Nanobody design against a Treponema Hpt domain-containing protein

The target is an Hpt domain-containing protein from Treponema.

Target sequence: MDIDDILRQFHCENSEMTKQRFLNDFSFYISALKTMLKDDAWKSLGDSLEKKQTENAFELAHSLKGSAANCGLTPLYVLLEKITALLRKKEDGEELLLLYENLMEKKQELESLL

Starting nanobody, numbered sequentially along the chain: QVQLQESGGGLVQPGGSLRLSCSASGSLSDALTVGWYRQALGKQRELVANIFYDGLIKYIDSVKGRFTISRDNAKNMVYLQMNSLKPEDTAVYFCNAQRPRGSSNLSEEDYWGQGTQVTVSS

A model of the two together, with the target as the first chain:
């Protein structure tokens, strides 16, 4: 299994740029993925959204968005972009919680490929 | 728009050292990578070293242990310390930053400096 297999199965875009960024080094890429997936921010984001702490939630989601982009994870990036856009407008409604649930489903899907 | 400018290149004997600097006209804090590429005469441009968004660093094998990349986000600077230089390190060295582009799809935008010549010769 290589980087391209993961990106293809997870329906990622621009996989050539991601592979080049990681020098096609699969073990290095997996290390970066595991570091991102083990981040406490995934759970803390959910907690912040439930408590309507929109400023803290924005910082957490923005950080996760950067990490997802670094690893070329299009499905996570798109959801996090939508979440950060709503949080930038200081929205705190049901749409954010639904997006978070979808985000965590996609995160679990990625974890199942490893 | 971010503009990148390299400095610190020059002529050095084998075994010598050089420190390259890259000045950015704006913040690089959101960059996916900041790094250095090089292009030897008649060859394709190749990655030398990257600093990733999460702080991880990757070097090509031929420079490991000899080159050190670093950054100073407060000063918008990226550095490449090159020690134990060899003739095969002779190239034009380019500073590069990759930043995310677009809000609905993941894509990248590359920013390049003009390059600085490094020549390792006796």

All structures here are models, and every effect on binding is computed from them, not measured.

1. What happens on mutating the binder's Ser103 to Glu? This CDR3 serine rests against the target's Glu81. The calculation disfavors the mutation, and the starting design remains the parent. The variant has no reliable modeled position on the target, plausibly because the new negative charge repels Glu81.

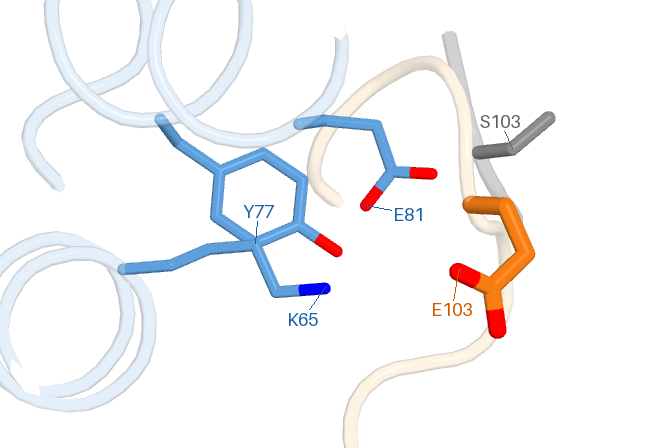
Ser103 to Glu, with the old side chain in gray, the new one in orange and the target's Lys65, Tyr77 and Glu81 in blue. Only one of the repeated predictions is pictured each time, with dashes for its possible hydrogen bonds; only those that persist from model to model count as bonds in the text.

2. How do Tyr53 to Asp and Leu106 to Phe fare together? In CDR2, Tyr53 contacts the target's Gly66 and Asn70. In CDR3, Leu106 lies against the target's Ala69, Gly72, Thr74 and Tyr77, and its backbone hydrogen-bonds to Asn14. The pair is strongly disfavored and cannot be placed with confidence. Losing one ring or crowding in another could be responsible, but the effects cannot be separated.

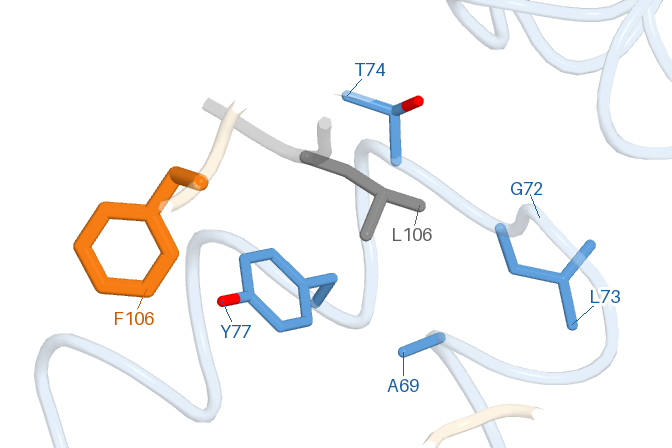
Leu106 to Phe, overlaid on the parent's pose, with the target's Ala69, Gly72, Leu73, Thr74 and Tyr77.

3. What about Phe52 to Asp combined with Gln98 to Trp? Phe52 in CDR2 sits among the target's Arg21, Phe22, Phe28 and Asn70, while Gln98 in CDR3 grazes the target's Met17 and Arg21. The calculation heavily disfavors this variant, and no dependable complex emerges. A charge probably suits the aromatic patch poorly, though the bulky tryptophan may also contribute.

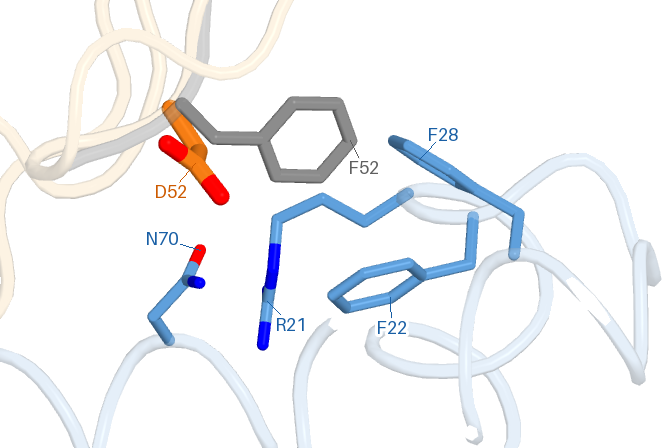
Phe52 to Asp, overlaid on the parent's pose, with the target's Arg21, Phe22, Phe28 and Asn70.

4. Does Ile57 to Asp make a difference? This CDR2 isoleucine has no consistent contact with the target. The mutation is disfavored, and the binder's placement becomes uncertain. The contacts do not explain this, although the isoleucine may help hold CDR2 in shape.

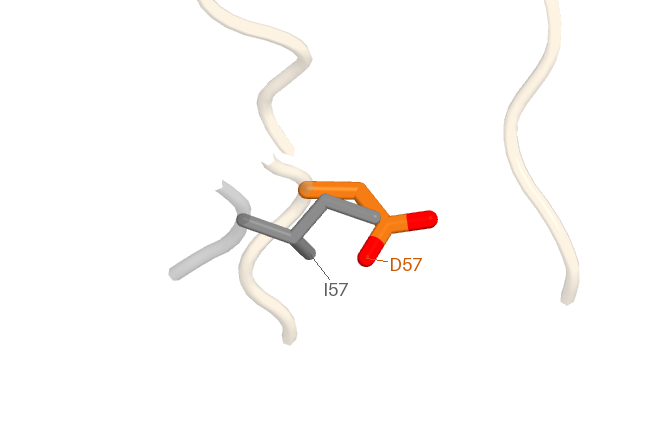
Ile57 to Asp, with no target residue near enough to draw.

5. What follows from Pro100 to Val? The proline, in CDR3, only brushes the target's Tyr77. The calculation favors valine, and this variant becomes the parent. Val100 packs against the Tyr77 ring, which likely suits its branched, nonpolar side chain. Elsewhere, the binder's Tyr37 meets the target's Gln20 and the binder's Asn50 hydrogen-bonds to the backbone of the target's Arg21, while the binder's Tyr53 stops packing against the target's Asn70.

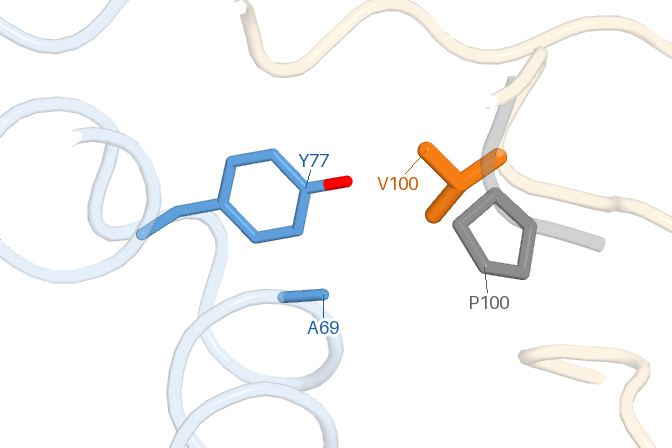
Pro100 to Val beside the target's Ala69 and Tyr77.

6. How does the binder respond to Ser104 to Asp? This CDR3 serine makes glancing contact with the target's Val78 and Glu81. The calculation has no clear preference, so the parent stays. Asp104 still skims Val78, and a hydrogen bond from the binder's Tyr37 to the target's Gln20 is lost. The position seems too peripheral for the charge to matter much.

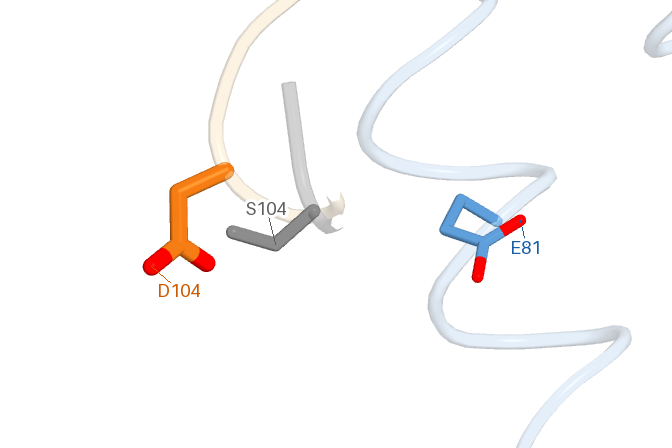
Ser104 to Asp near the target's Glu81.

7. What does Phe52 to Arg do? The parent's ring nestles against the target's Arg21, Phe22, Phe28 and Asn70. Arginine is strongly disfavored and yields no trustworthy pose. The likely cost is lost aromatic packing, perhaps compounded by a positive charge close to Arg21.

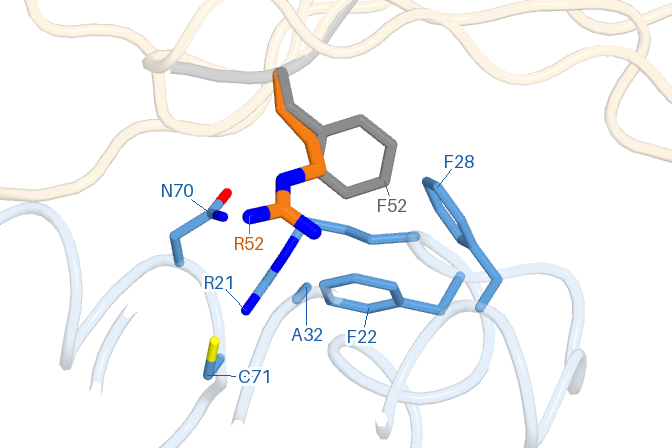
Phe52 to Arg, overlaid on the parent's pose, with the target's Arg21, Phe22, Phe28, Ala32, Asn70 and Cys71.

8. What comes of pairing Tyr53 to Phe with Asn105 to Thr? Tyr53 now rests on the target's Gly66, and Asn105 in CDR3 lightly touches the target's Glu13, Tyr77 and Val78. The pair is favored, and both mutations are carried forward. Phe53 spreads across the target's His62, Ser63 and Gly66, while Thr105 keeps the same faint contacts as the asparagine. The backbones of the binder's Phe53 and Leu32 gain hydrogen bonds to the target's Asn70, and the contacts of the binder's Tyr37 and Asn50 disappear. Removing the hydroxyl may let the ring settle against the helix, but neither mutation is tested alone.

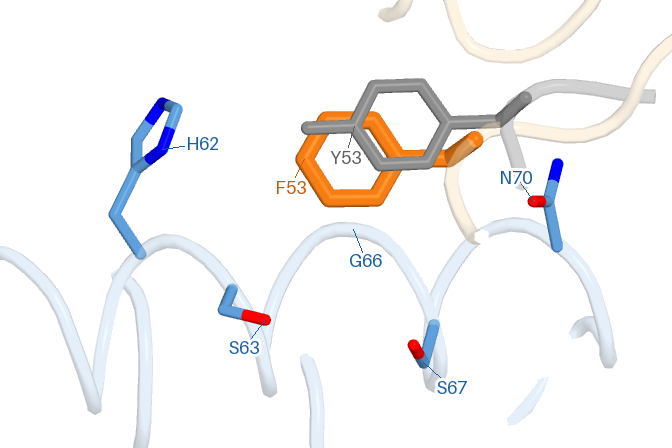
Tyr53 to Phe with the target's His62, Ser63, Gly66, Ser67 and Asn70.

9. How does Lys58 to Trp compare with the parent? This CDR2 lysine lies along the target's Leu23 and Phe28 and forms a salt bridge with Asp25. Tryptophan is disfavored by the calculation. It keeps only the Leu23 contact, and the binder's Phe53, Ile60 and Ser103 lose their packing against the target's His62, Leu23 and Glu81, respectively. The broad, rigid ring probably fits badly and shifts the binder.

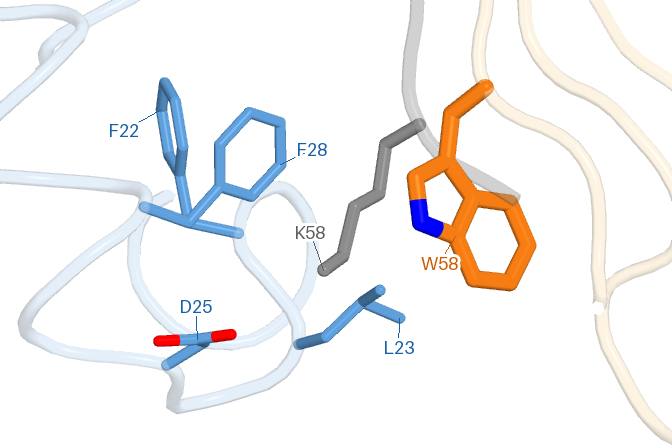
Lys58 to Trp with the target's Phe22, Leu23, Asp25 and Phe28.

10. What is the effect of Leu32 to Asp? This CDR1 leucine presses against the target's Ala69 and Asn70, with a backbone hydrogen bond to the latter. The calculation disfavors the mutation by a wide margin and finds no convincing pose. Aspartate likely removes nonpolar packing while putting a charge where water has little access.

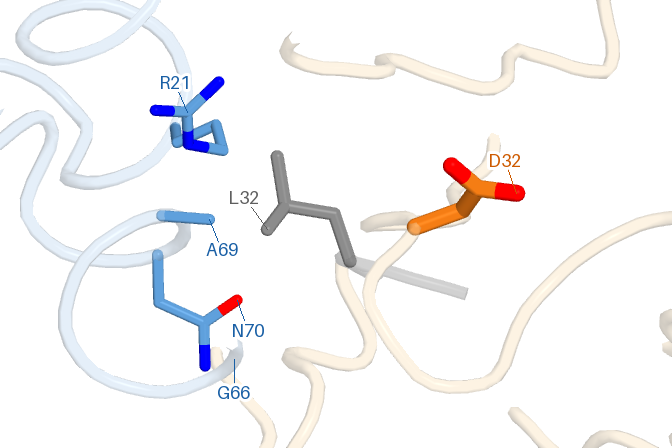
Leu32 to Asp with the target's Arg21, Gly66, Ala69 and Asn70.

11. Where does Asp30 to Glu lead? The aspartate, in CDR1, hydrogen-bonds to the target's His62. The mutation is neither favored nor disfavored, and it is not kept. Glu30 makes the same bond, and the binder's Gln98 gains packing against the target's Met17. Either acid appears able to reach the histidine.

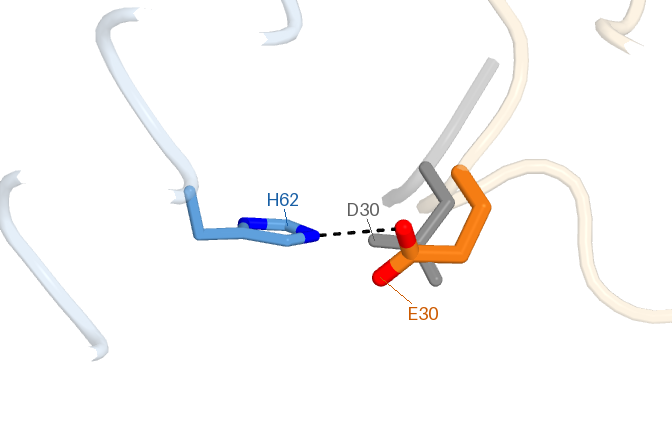
Asp30 to Glu beside the target's His62.

12. What happens with Lys58 to Leu? The lysine contacts the target's Leu23 and Phe28 and pairs its charge with Asp25. The calculation rates the two designs about equally, so lysine stays. Leu58 gives up the salt bridge but packs against the target's Phe22, Leu23 and Phe28. Added nonpolar contact may offset the lost charge pair, whereas tryptophan loses both that pair and Phe28.

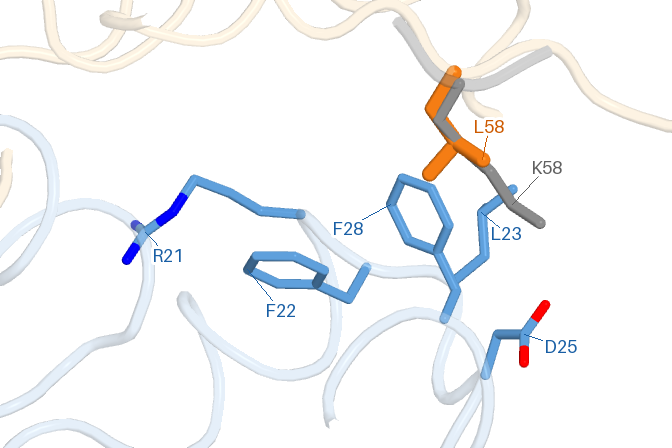
Lys58 to Leu with the target's Arg21, Phe22, Leu23, Asp25 and Phe28.

13. How does Leu32 to Ser fare? The leucine covers the target's Ala69 and Asn70 and bonds to Asn70 through its backbone. Serine is strongly disfavored. It hardly reaches Asn70, and the hydrogen bond is gone. The binder's Val100 picks up the target's Ala69, while the binder's Ser103 leaves the target's Glu81. Since an uncharged replacement also does badly, leucine's nonpolar bulk is probably what matters.

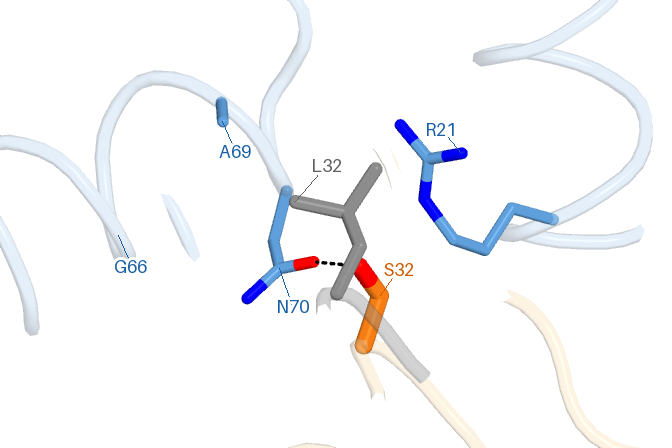
Leu32 to Ser with the target's Arg21, Gly66, Ala69 and Asn70.

14. Does Asp110 to Gln change anything? This CDR3 aspartate just grazes the target's Met17. Glutamine is favored by the calculation and joins the parent. Gln110 packs against Met17, probably because a longer, uncharged side chain makes a better neighbor for nonpolar methionine.

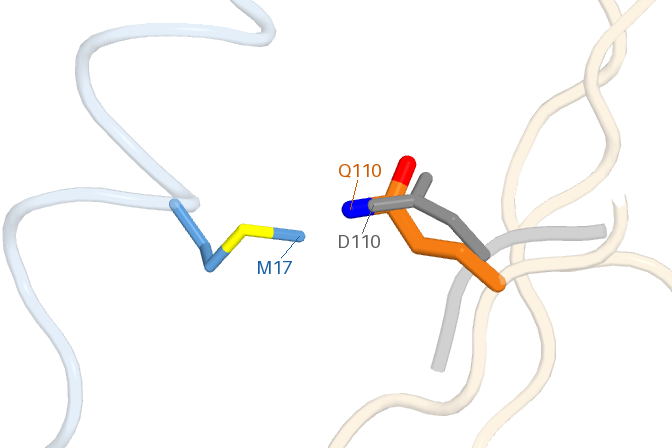
Asp110 to Gln beside the target's Met17.

15. What results from Phe52 to Pro? The phenylalanine still sits against the target's Arg21, Phe22, Phe28 and Asn70. Proline is heavily disfavored, leaving no reliable model of the complex. It may distort the backbone, but the simplest reading of all the replacements here is that the patch needs the aromatic ring.

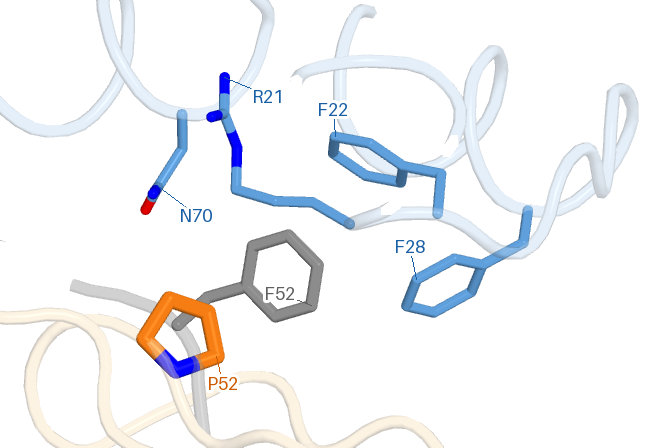
Phe52 to Pro, overlaid on the parent's pose, with the target's Arg21, Phe22, Phe28 and Asn70.

16. What about Gln98 to Asp? In the current parent, this glutamine leans on the target's Arg21 and hydrogen-bonds to it. The outcome is essentially neutral, and the parent stands. Asp98 forms a salt bridge with Arg21. The binder's Asp30 gains a hydrogen bond to the target's His62, while the binder's Thr105 loses one to the target's Glu13. These exchanges seem to cancel.

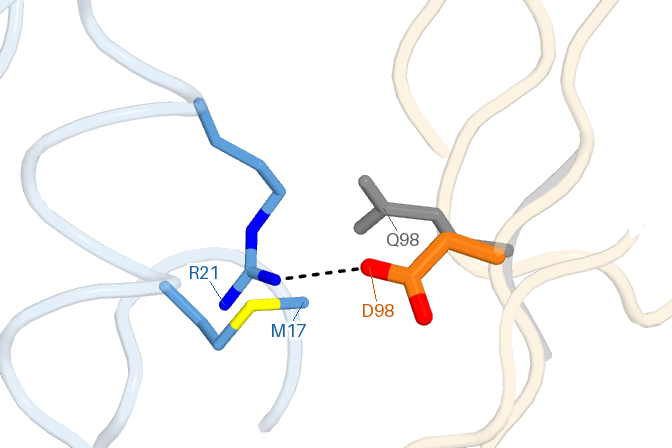
Gln98 to Asp with the target's Met17 and Arg21.

17. How does Ser103 to Ala turn out? The serine lies against the target's Glu81. The calculation is indifferent, so serine is retained. Ala103 makes only faint contact with Glu81, suggesting that this packing adds little and that the glutamate in round 1 suffers from its charge or size.

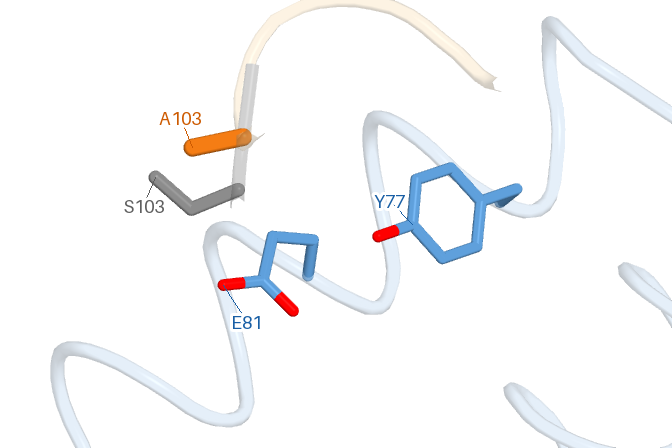
Ser103 to Ala with the target's Tyr77 and Glu81.

18. What does Ser104 to Gly bring? The serine now only skims the target's Val78. The variant comes out about level with the parent and is set aside. Gly104 keeps that light touch, though the binder's Gly102 loses its backbone hydrogen bond to the target's Tyr77. As in round 6, the side chain here appears to contribute little.

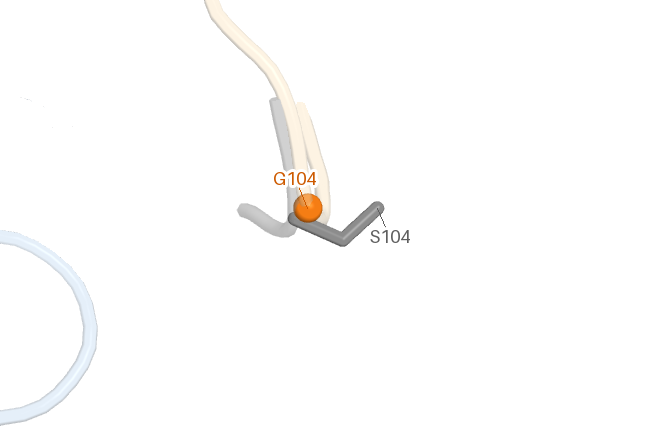
Ser104 to Gly, with no target residue close enough to show.

19. What is the effect of Arg101 to Ser? This CDR3 arginine has no lasting contact with the target. The calculation favors neither version, and the parent is unchanged. Ser101 also finds no steady partner, and the binder's Ser103 loses its packing against the target's Glu81. Position 101 probably faces solvent.

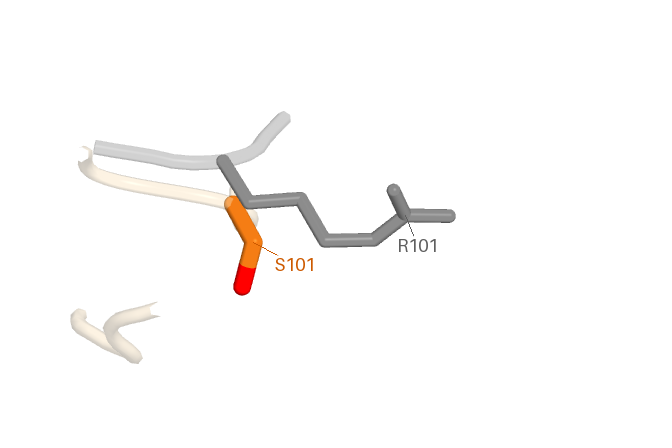
Arg101 to Ser, with no target residue within drawing range.

The best design overall is the parent from round 14, which carries Tyr53 to Phe, Pro100 to Val, Asn105 to Thr and Asp110 to Gln. The calculation strongly favors it over the starting nanobody, and its interface is predicted with moderate confidence.

Final sequence: QVQLQESGGGLVQPGGSLRLSCSASGSLSDALTVGWYRQALGKQRELVANIFFDGLIKYIDSVKGRFTISRDNAKNMVYLQMNSLKPEDTAVYFCNAQRVRGSSTLSEEQYWGQGTQVTVSS

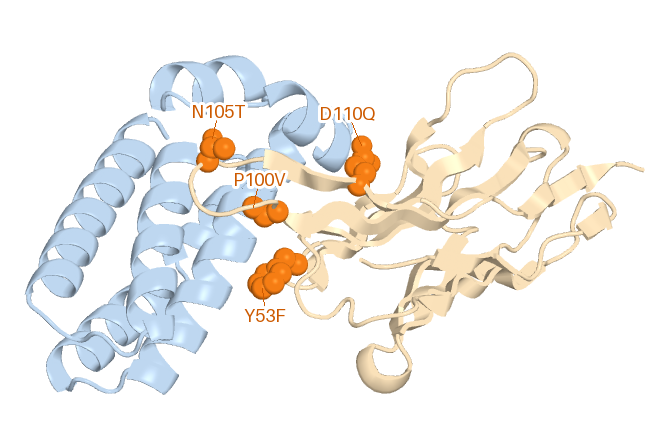
The final complex, with the target in pale blue, the binder in pale orange and the side chains that differ from the start as orange spheres.

What does this target want from a binder? The predictions most clearly favor keeping two nonpolar anchors: the aromatic Phe52 against the target's Arg21, Phe22, Phe28 and Asn70, and the aliphatic Leu32 against the target's Ala69 and Asn70. They also favor valine at binder position 100, beside the target's Tyr77, and uncharged glutamine at 110, beside the target's Met17. The binder's Phe53 and Thr105 are favored as a pair. In the final model, the binder's Leu106 packs near the target's Tyr77 and the binder's Glu108 forms a salt bridge with the target's Arg21, though neither is mutated alone.

Binder position 58 accepts lysine or leucine, both of which reach the target's Leu23 and Phe28. The single mutations tried at binder positions 30, 98, 101 and 104 make little predicted difference, even when one adds a salt bridge. The predictions argue against charged residues or proline at 52, small polar or acidic residues at 32, tryptophan at 58, aspartate at 57, and glutamate at 103 next to the target's Glu81.